Mutational analysis of a minibinder against an actinomycete sigma factor

Target, an RNA polymerase sigma factor from Actinomycetes (possibly one domain of it): MTAYPAGPQAGAPGAPAGTPGAAIGAPGAPAGRERPNVQVGDADLIRRSRTDPEVFAALFDRYSGMLYRYVSRRLGPEAAEDMVGETFLVAFSRRDRYDLAHHDARPWLFGIITKLISRHHRAEAARYRALRRSPVDGPVEGPADMVAAGVTATAARPALAEALAGLPRRDLDVLLLVAWGDLAYEEVARALDIPVGTVRSRLNRARRKVRAALGDTNPMHEEE

Starting binder, 81 residues: MTKREELREKIVNGEISVSELDEEEQEILLEMLKEWLDNDDDDEEPTDDDRKILKFIFDPFAKDYAYSARRKIFNGDDDDD

Backbone model:
């Protein structure tokens, strides 16, 4: 016979790994604990989550929207929810290794999601390669083809998107973390585990390549 | 206040979306992007307002970028660094 309410919160103390903490990525279960609060520091949440896993949900609540928007821009919305969830599963599993001297967890989370995006691209490439071995129809039309078929669009949009997609991944990651990730150069350096000088050189190279793809003709260039 | 300064303020304050830009405003936005791309001061980081502008500039290309990135993966051109 089990006592319903305030009964034993602590099960047998010797099974921590087998206990579903339910704190990671759990749908905002009302644990009766603090809801996300921007005044509580990220490092403190992570530190506390090492002994009270449910506290980690506050980090998810704080940053899942930010990460969802970033992934939606990089991969499209179809992959974004699962990728954000996986990011927080990885983050939770690594919470004991987080350097608590870093009060802002954003670079850490962006580092994780950047690696997961890379893994996703490799998995997609392998899947497409397998499909090409089968006798299947040619590639379907994409948005750029639909635009060329008569949908009004600015002339610069397809060139910019193609330039970004053509960047080496290392340069692209830096550019997009600055543009969409809202990270300072030192934060990008931490996210990618590279020197800040490398961040600057990759960004500079990325900017030059994108600029060249946009061309040098601008009708507004000659105006007063 | 110039048209450029007006547009910048609207973007920073969240008072305009990309779909509301007329042709002149679209050209102004493209010039802002080109100026950022041409900046060769490696140490100069964007301000918070500059970051709002960059996000506004790059957001309309997200769908086209995601499609183009997938097509490069599909064609086998996507090498790891």
């Amino acid at each position: 016979m089990t006592a319903y309410p305030a009964g034993p919160q602590a099960g047998a103390p010797g099974a921590p790994a087998g206990t579903p903490g339910a704190a990671i990525g759990a749908p905002g279960a009302p644990a009766g604990r603090e809801r996300p609060n921007v005044q509580v520091g990220d490092a403190d949440l992570i530190r506390r989550s090492r002994t009270d896993p449910e506290v980690f949900a506050a980090l998810f609540d704080r940053y899942s929207g930010m990460l969802y928007r970033y992934v939606s821009r990089r991969l499209g919305p179809e992959a974004a929810e699962d990728m954000v969830g996986e990011t927080f599963l990885v983050a939770f599993s690594r919470r004991d290794r987080y350097d608590l001297a870093h009060h802002d967890a954003r670079p850490w989370l962006f580092g994780i999601i950047t690696k997961l995006i890379s893994r996703h691209h490799r998995a997609e490439a392998a899947r497409y390669r397998a499909l090409r071995r089968s006798p299947v129809d040619g590639p379907v039309e994409g948005p750029a083809d639909m635009v060329a078929a008569g949908v009004t669009a600015t002339a610069a949009r397809p060139a910019l998107a193609e330039a970004l997609a053509g960047l080496p991944r290392r340069d692209l990651d830096v550019l997009l973390l600055v543009a969409w990730g809202d990270l300072a150069y030192e934060e990008v350096a931490r996210a990618l585990d590279i020197p800040v000088g490398t961040v600057r050189s990759r960004l500079n190279r990325a900017r030059r390549k994108v600029r060249a793809a946009l061309g040098d003709t601008n009708p507004m260039h000659e105006e007063e | 206040m110039t048209k450029r300064e007006e547009l910048r303020e609207k973007i920073v304050n969240g008072e305009i979306s990309v779909s509301e830009l007329d042709e002149e405003e679209q050209e102004i936005l493209l010039e802002m992007l080109k100026e950022w791309l041409d900046n060769d001061d490696d140490d100069e980081e964007p301000t918070d307002d500059d970051r709002k502008i960059l996000k506004f500039i790059f957001d309309p290309f997200a769908k086209d970028y995601a499609y183009s990135a997938r097509r490069k993966i599909f064609n086998g051109d996507d090498d790891d660094d």

The largely helical target site combines hydrophobic residues, including Leu160, Leu175 and Trp180, with many arginines. All structures and outcomes here are model predictions, untested by experiment. Each mutant is compared with the template, the best design so far. Mutated residues are the binder's, and their contact partners are the target's.

The first mutant combines p.Glu27Leu, at a helix 2 position without steady contact, and p.Asp81Glu, at the terminal residue that salt-bridges Arg170. It is predicted to perform on par with the template, which is kept. Leu27 only grazes Pro219, and Glu81 pairs with Arg169, apparently an equivalent exchange of arginines.

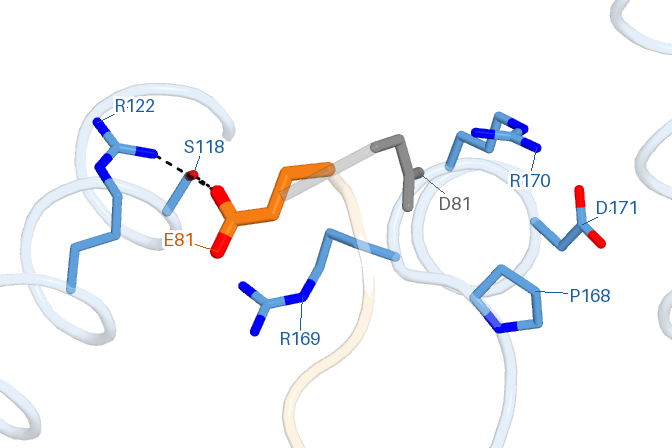
p.Asp81Glu near target Arg169 and Arg170, with the old side chain gray, the new one orange and target residues blue. Each close-up shows one of several predicted models, with close polar atoms joined by dashes; the discussion ignores those that don't recur across predictions.

In the loop after helix 2, p.Asp43Glu and p.Glu45Lys replace residues that respectively salt-bridge Arg200 and lie against Ala184 and Tyr185, hydrogen-bonding to the latter's backbone. The mutant shows greatly reduced predicted binding. Glu43 merely brushes Tyr185, Lys45 detaches, and binder Asp42 and Pro46 lose contacts too. The loop probably needs its acidic pattern, though neither mutation is isolated.

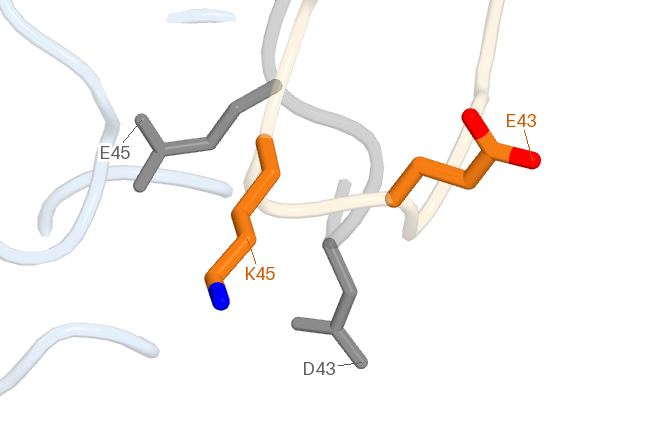
p.Asp43Glu and p.Glu45Lys, with the old binder laid onto the new pose and no target residue close enough to draw.

Next, p.Leu37Ile alters a helix 2 residue resting against Arg207, Val210 and Arg211, while p.Tyr67Phe alters a helix 3 residue that touches Pro143 and hydrogen-bonds to the Gly142 backbone. Contact with the target should weaken. Ile37 keeps its partners, but binder Lys34 and Asp38 pack less against Arg211, and Phe67 disengages. Either isoleucine's branching or the missing hydroxyl could be responsible.

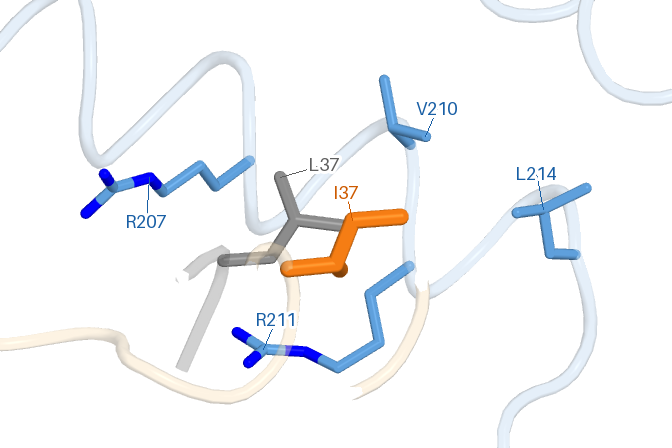
p.Leu37Ile beside target Arg207, Val210, Arg211 and Leu214.

The mutation p.Arg51His changes a helix 3 residue that hydrogen-bonds to the backbones of Val178 and Leu183. On this prediction, binding would be no different, and the template stands. His51 retains the Val178 bond and leans on Asp182 and Leu183, so a shorter hydrogen-bond donor seems sufficient.

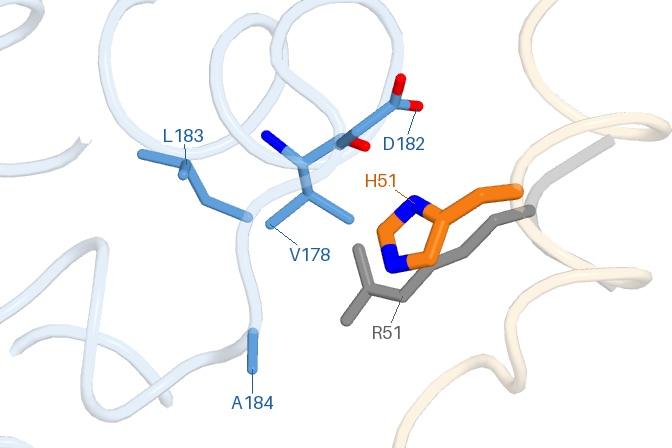
p.Arg51His beside target Val178, Asp182 and Leu183.

Further along helix 3, p.Ser68Val replaces a serine that skims Ala161, Glu162 and Ala165. Swapped into the template, it boosts predicted binding and is carried forward. Val68 settles against Glu162 and Ala165, where its methyl groups probably fill space that serine leaves open. Binder Asp81 also gains a salt bridge to Arg169.

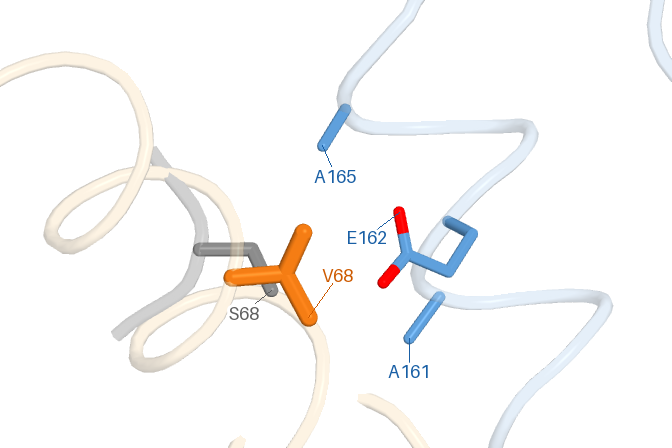
p.Ser68Val beside target Ala161, Glu162 and Ala165.

The mutations p.Lys34Gly and p.Asp78Gln replace a helix 2 lysine lying against the like-charged Arg211 and a tail aspartate paired with Arg169. Relative to the template, they seem to disfavor complex formation in the model. Gly34 hardly reaches Arg211, Gln78 has no stable partner, and binder Asp81 also releases Arg169. Lost packing, lost charge pairing or glycine's poor helix propensity may outweigh any relief of repulsion.

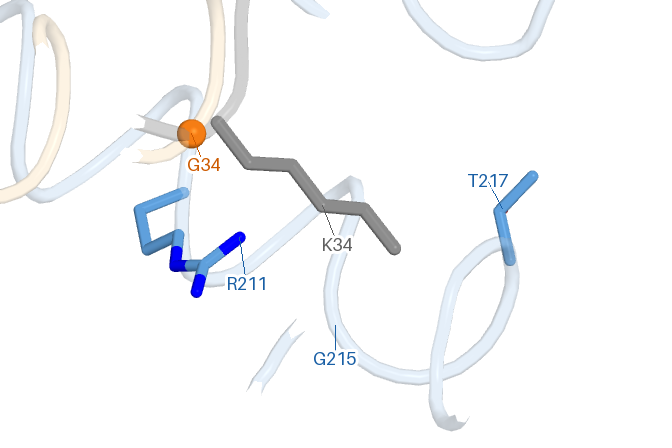
p.Lys34Gly near target Arg211, Gly215 and Thr217.

In helix 2, p.Glu31Ser changes a residue with no lasting target contact. The mutant is predicted to perform about as well as the template and is not adopted. Ser31 likewise finds no partner, suggesting that the position lies outside the interface.

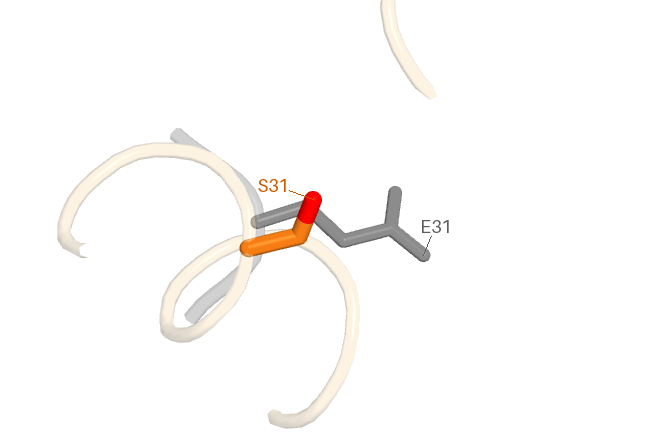
p.Glu31Ser, with no target residue close enough to draw.

The next mutant carries p.Trp36Gln, at a helix 2 residue lying against Leu175, Leu203 and Arg207, and p.Asp78Tyr, at the partner of Arg169. It shows reduced computed binding. Gln36 only grazes Arg207, Tyr78 only grazes Ala125, and the binder's tail loses its Arg169 salt bridges. Removing a large ring from a leucine patch is a plausible cause, but the tail may contribute.

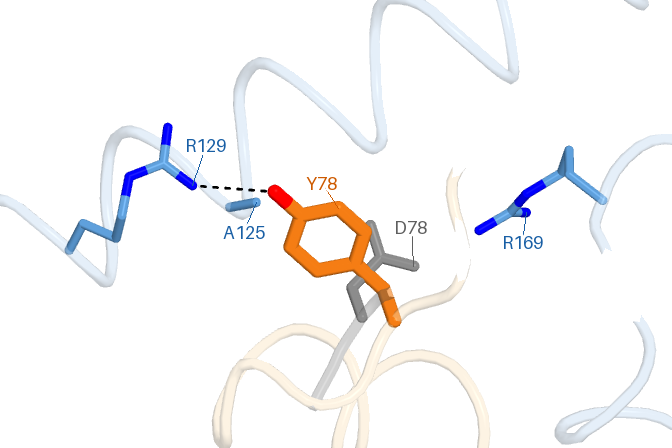
p.Asp78Tyr near target Ala125, Arg129 and Arg169.

In helix 3, p.Ala69Glu replaces an alanine just reaching Ala165, and p.Phe74Leu a residue that meets Tyr128 and Val140 and forms a backbone hydrogen bond with Arg132. Predicted binding should persist essentially unchanged, so the template stays. The pose shifts, with Glu69 against His121 and Leu74 against Glu124, Tyr128 and Val136. These contacts may offset lost salt bridges to Asp182 and Arg169.

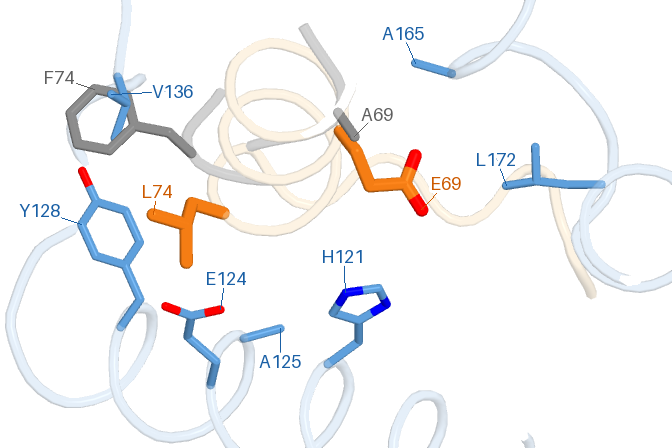
p.Ala69Glu and p.Phe74Leu among target His121, Glu124, Tyr128, Val136 and Ala165.

The single mutation p.Leu37Gln revisits the leucine seated against Arg207, Val210 and Arg211. On this prediction, binding would be far weaker. The model yields no reliable placement, so new contacts cannot be assigned. A polar amide probably suits neither valine nor the hydrocarbon stems of the arginines.

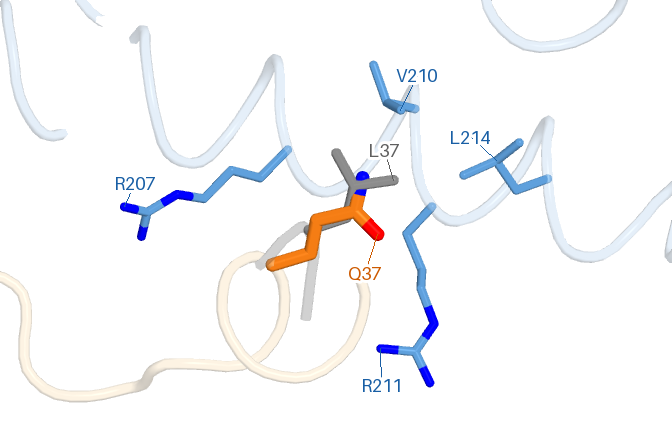
p.Leu37Gln with target Arg207, Val210, Arg211 and Leu214.

The pair p.Ala69Ile and p.Asp78Trp alters the alanine near Ala165 and the aspartate bridging to Arg169. Together they boost predicted binding and enter the template. Ile69 spans His121 and Ala165, while Trp78 covers His121, Arg122 and Ala125. Added nonpolar contact appears to outweigh the lost salt bridge. Tryptophan engages this helix more fully than glutamine or tyrosine, but credit cannot be divided between the two mutations.

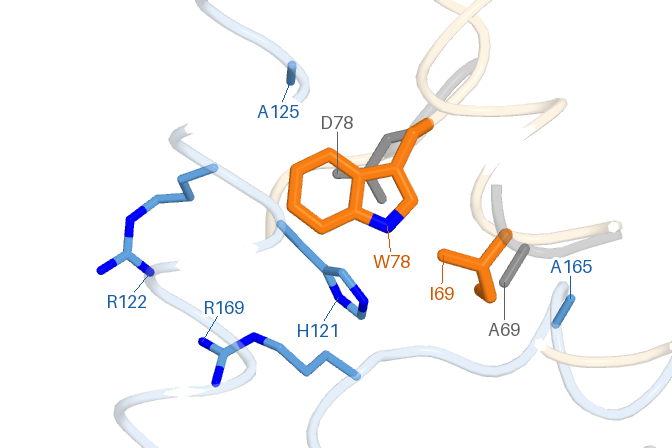
p.Ala69Ile and p.Asp78Trp beside target His121, Arg122, Ala125, Ala165 and Arg169.

With p.Glu31Lys, the charge at the unengaged position 31 is reversed. This seems to leave modelled complex formation unaffected, and the template is retained. Like serine, lysine makes no steady contact, which probably explains the tolerance.

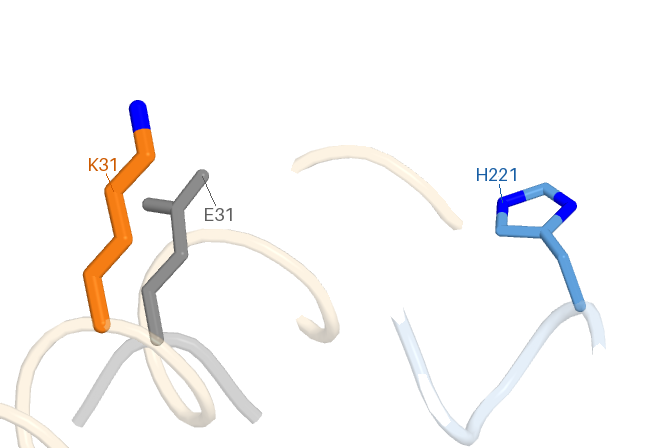
p.Glu31Lys near target His221.

In helix 3, p.Pro60Phe replaces a proline in marginal contact with Arg157. The mutant is predicted to outperform the template and succeeds it. Phe60 lies against Arg157 and forms a backbone hydrogen bond with it, while binder Arg51 gains a salt bridge to Asp182. An aromatic ring suits an arginine neighbor, although removing proline may also help the helix.

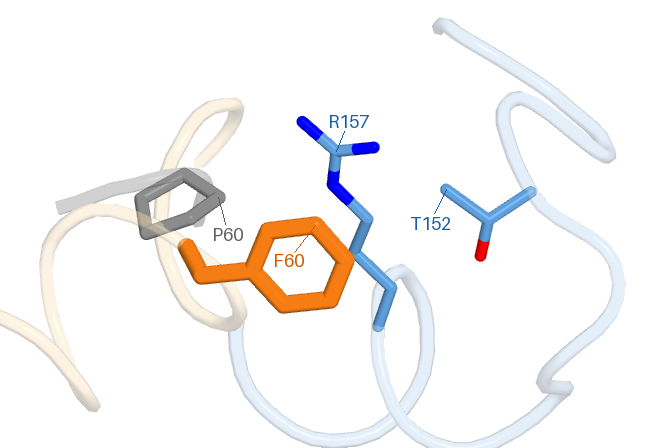
p.Pro60Phe beside target Thr152 and Arg157.

The mutations p.Asp38Ser and p.Pro46Leu change the helix 2 aspartate paired with Arg211 and the loop proline resting on Tyr185. The mutant shows essentially unchanged predicted binding and is set aside. Ser38 scarcely touches Arg211, and Leu46 only brushes Val178 and Tyr185, so the original contacts appear to contribute little.

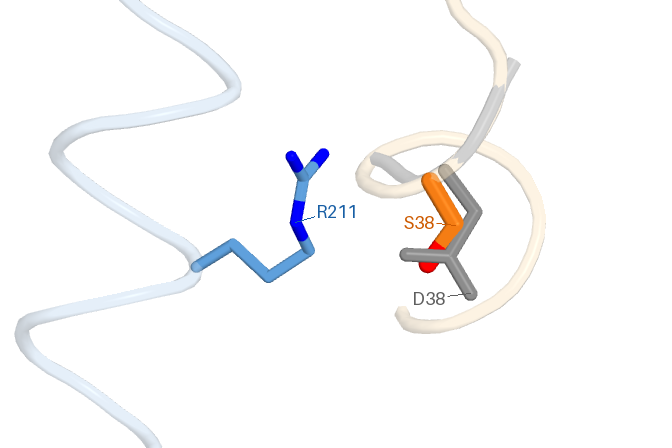
p.Asp38Ser beside target Arg211.

Next, p.Phe74Glu replaces the ring against Tyr128, at a residue with a backbone hydrogen bond to Arg132. Contact with the target is expected to stay about as strong, leaving the template in place. Glu74 preserves both interactions. Since leucine is also tolerated, an aromatic side chain seems unnecessary here.

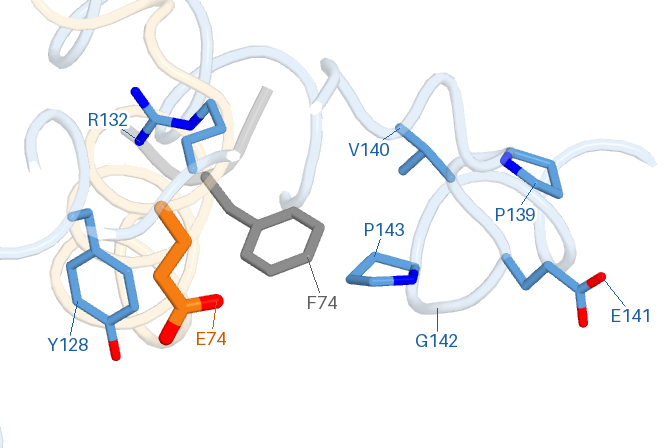
p.Phe74Glu near target Tyr128, Arg132 and Val140.

Combining p.Asp38Ser with p.Arg51His removes salt bridges to Arg211 and Asp182. On this prediction, binding would be much the same, and neither mutation is kept. Ser38 again contributes little contact, while His51 hydrogen-bonds to Asp182 and the Val178 backbone, plausibly compensating for arginine.

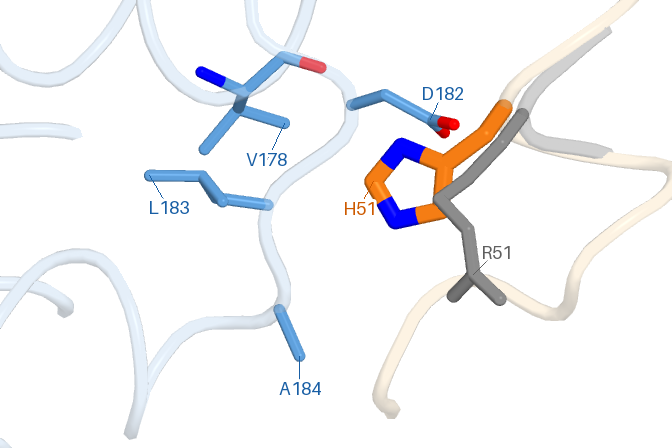
p.Arg51His with target Val178, Asp182, Leu183 and Ala184.

In helix 3, p.Ala66Pro changes an alanine resting on Leu75. The swap does not appreciably alter predicted binding and is not retained. Pro66 meets target Arg73, Leu75 and Gly76, and this broader contact may balance proline's usual cost in a helix.

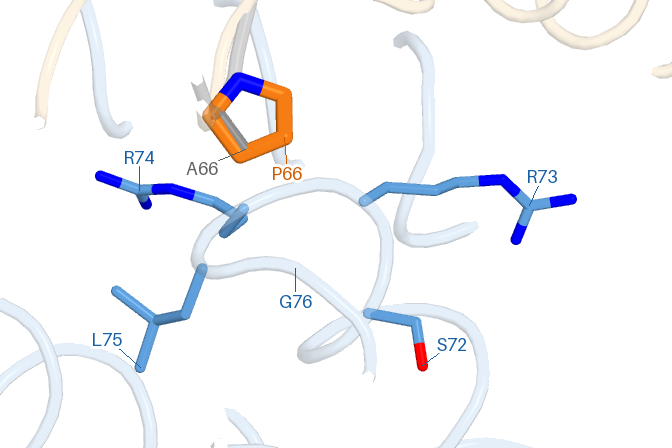
p.Ala66Pro beside target Arg73, Leu75 and Gly76.

The best design carries p.Pro60Phe, p.Ser68Val, p.Ala69Ile and p.Asp78Trp. It is predicted to bind far better than the starting binder, with a confidently modelled interface.

Final binder: MTKREELREKIVNGEISVSELDEEEQEILLEMLKEWLDNDDDDEEPTDDDRKILKFIFDFFAKDYAYVIRRKIFNGDWDDD

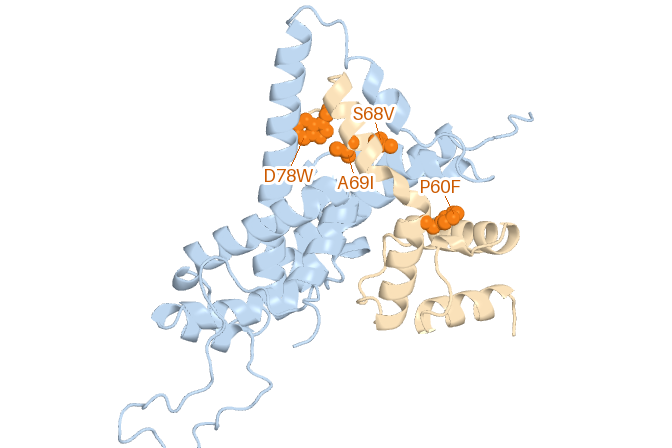
The final complex, with the target pale blue, the binder pale orange and side chains that differ from the start as orange spheres.

The predictions favor a hydrophobic interface with acidic edges. Binder Leu37 against target Arg207, Val210 and Arg211 is the clearest requirement, and neighboring Trp36 probably needs its large ring. Binder Phe58 and Tyr65, never mutated, cover target Leu164, Leu176 and Trp180. Gains come from an aromatic residue at binder position 60 beside target Arg157, valine at 68 against target Ala161 and Glu162, and isoleucine at 69 together with tryptophan at 78 around target His121.

The predictions argue against a polar residue at binder position 37 and against disturbing the acidic loop at 43 and 45. Glycine at 34, glutamine at 36, isoleucine at 37, phenylalanine at 67 and glutamine or tyrosine at 78 also merit caution, although each appears only in a double mutant. Binder positions 27, 31, 38, 46, 51, 66, 74 and 81 tolerate the substitutions tried, without predicted gain.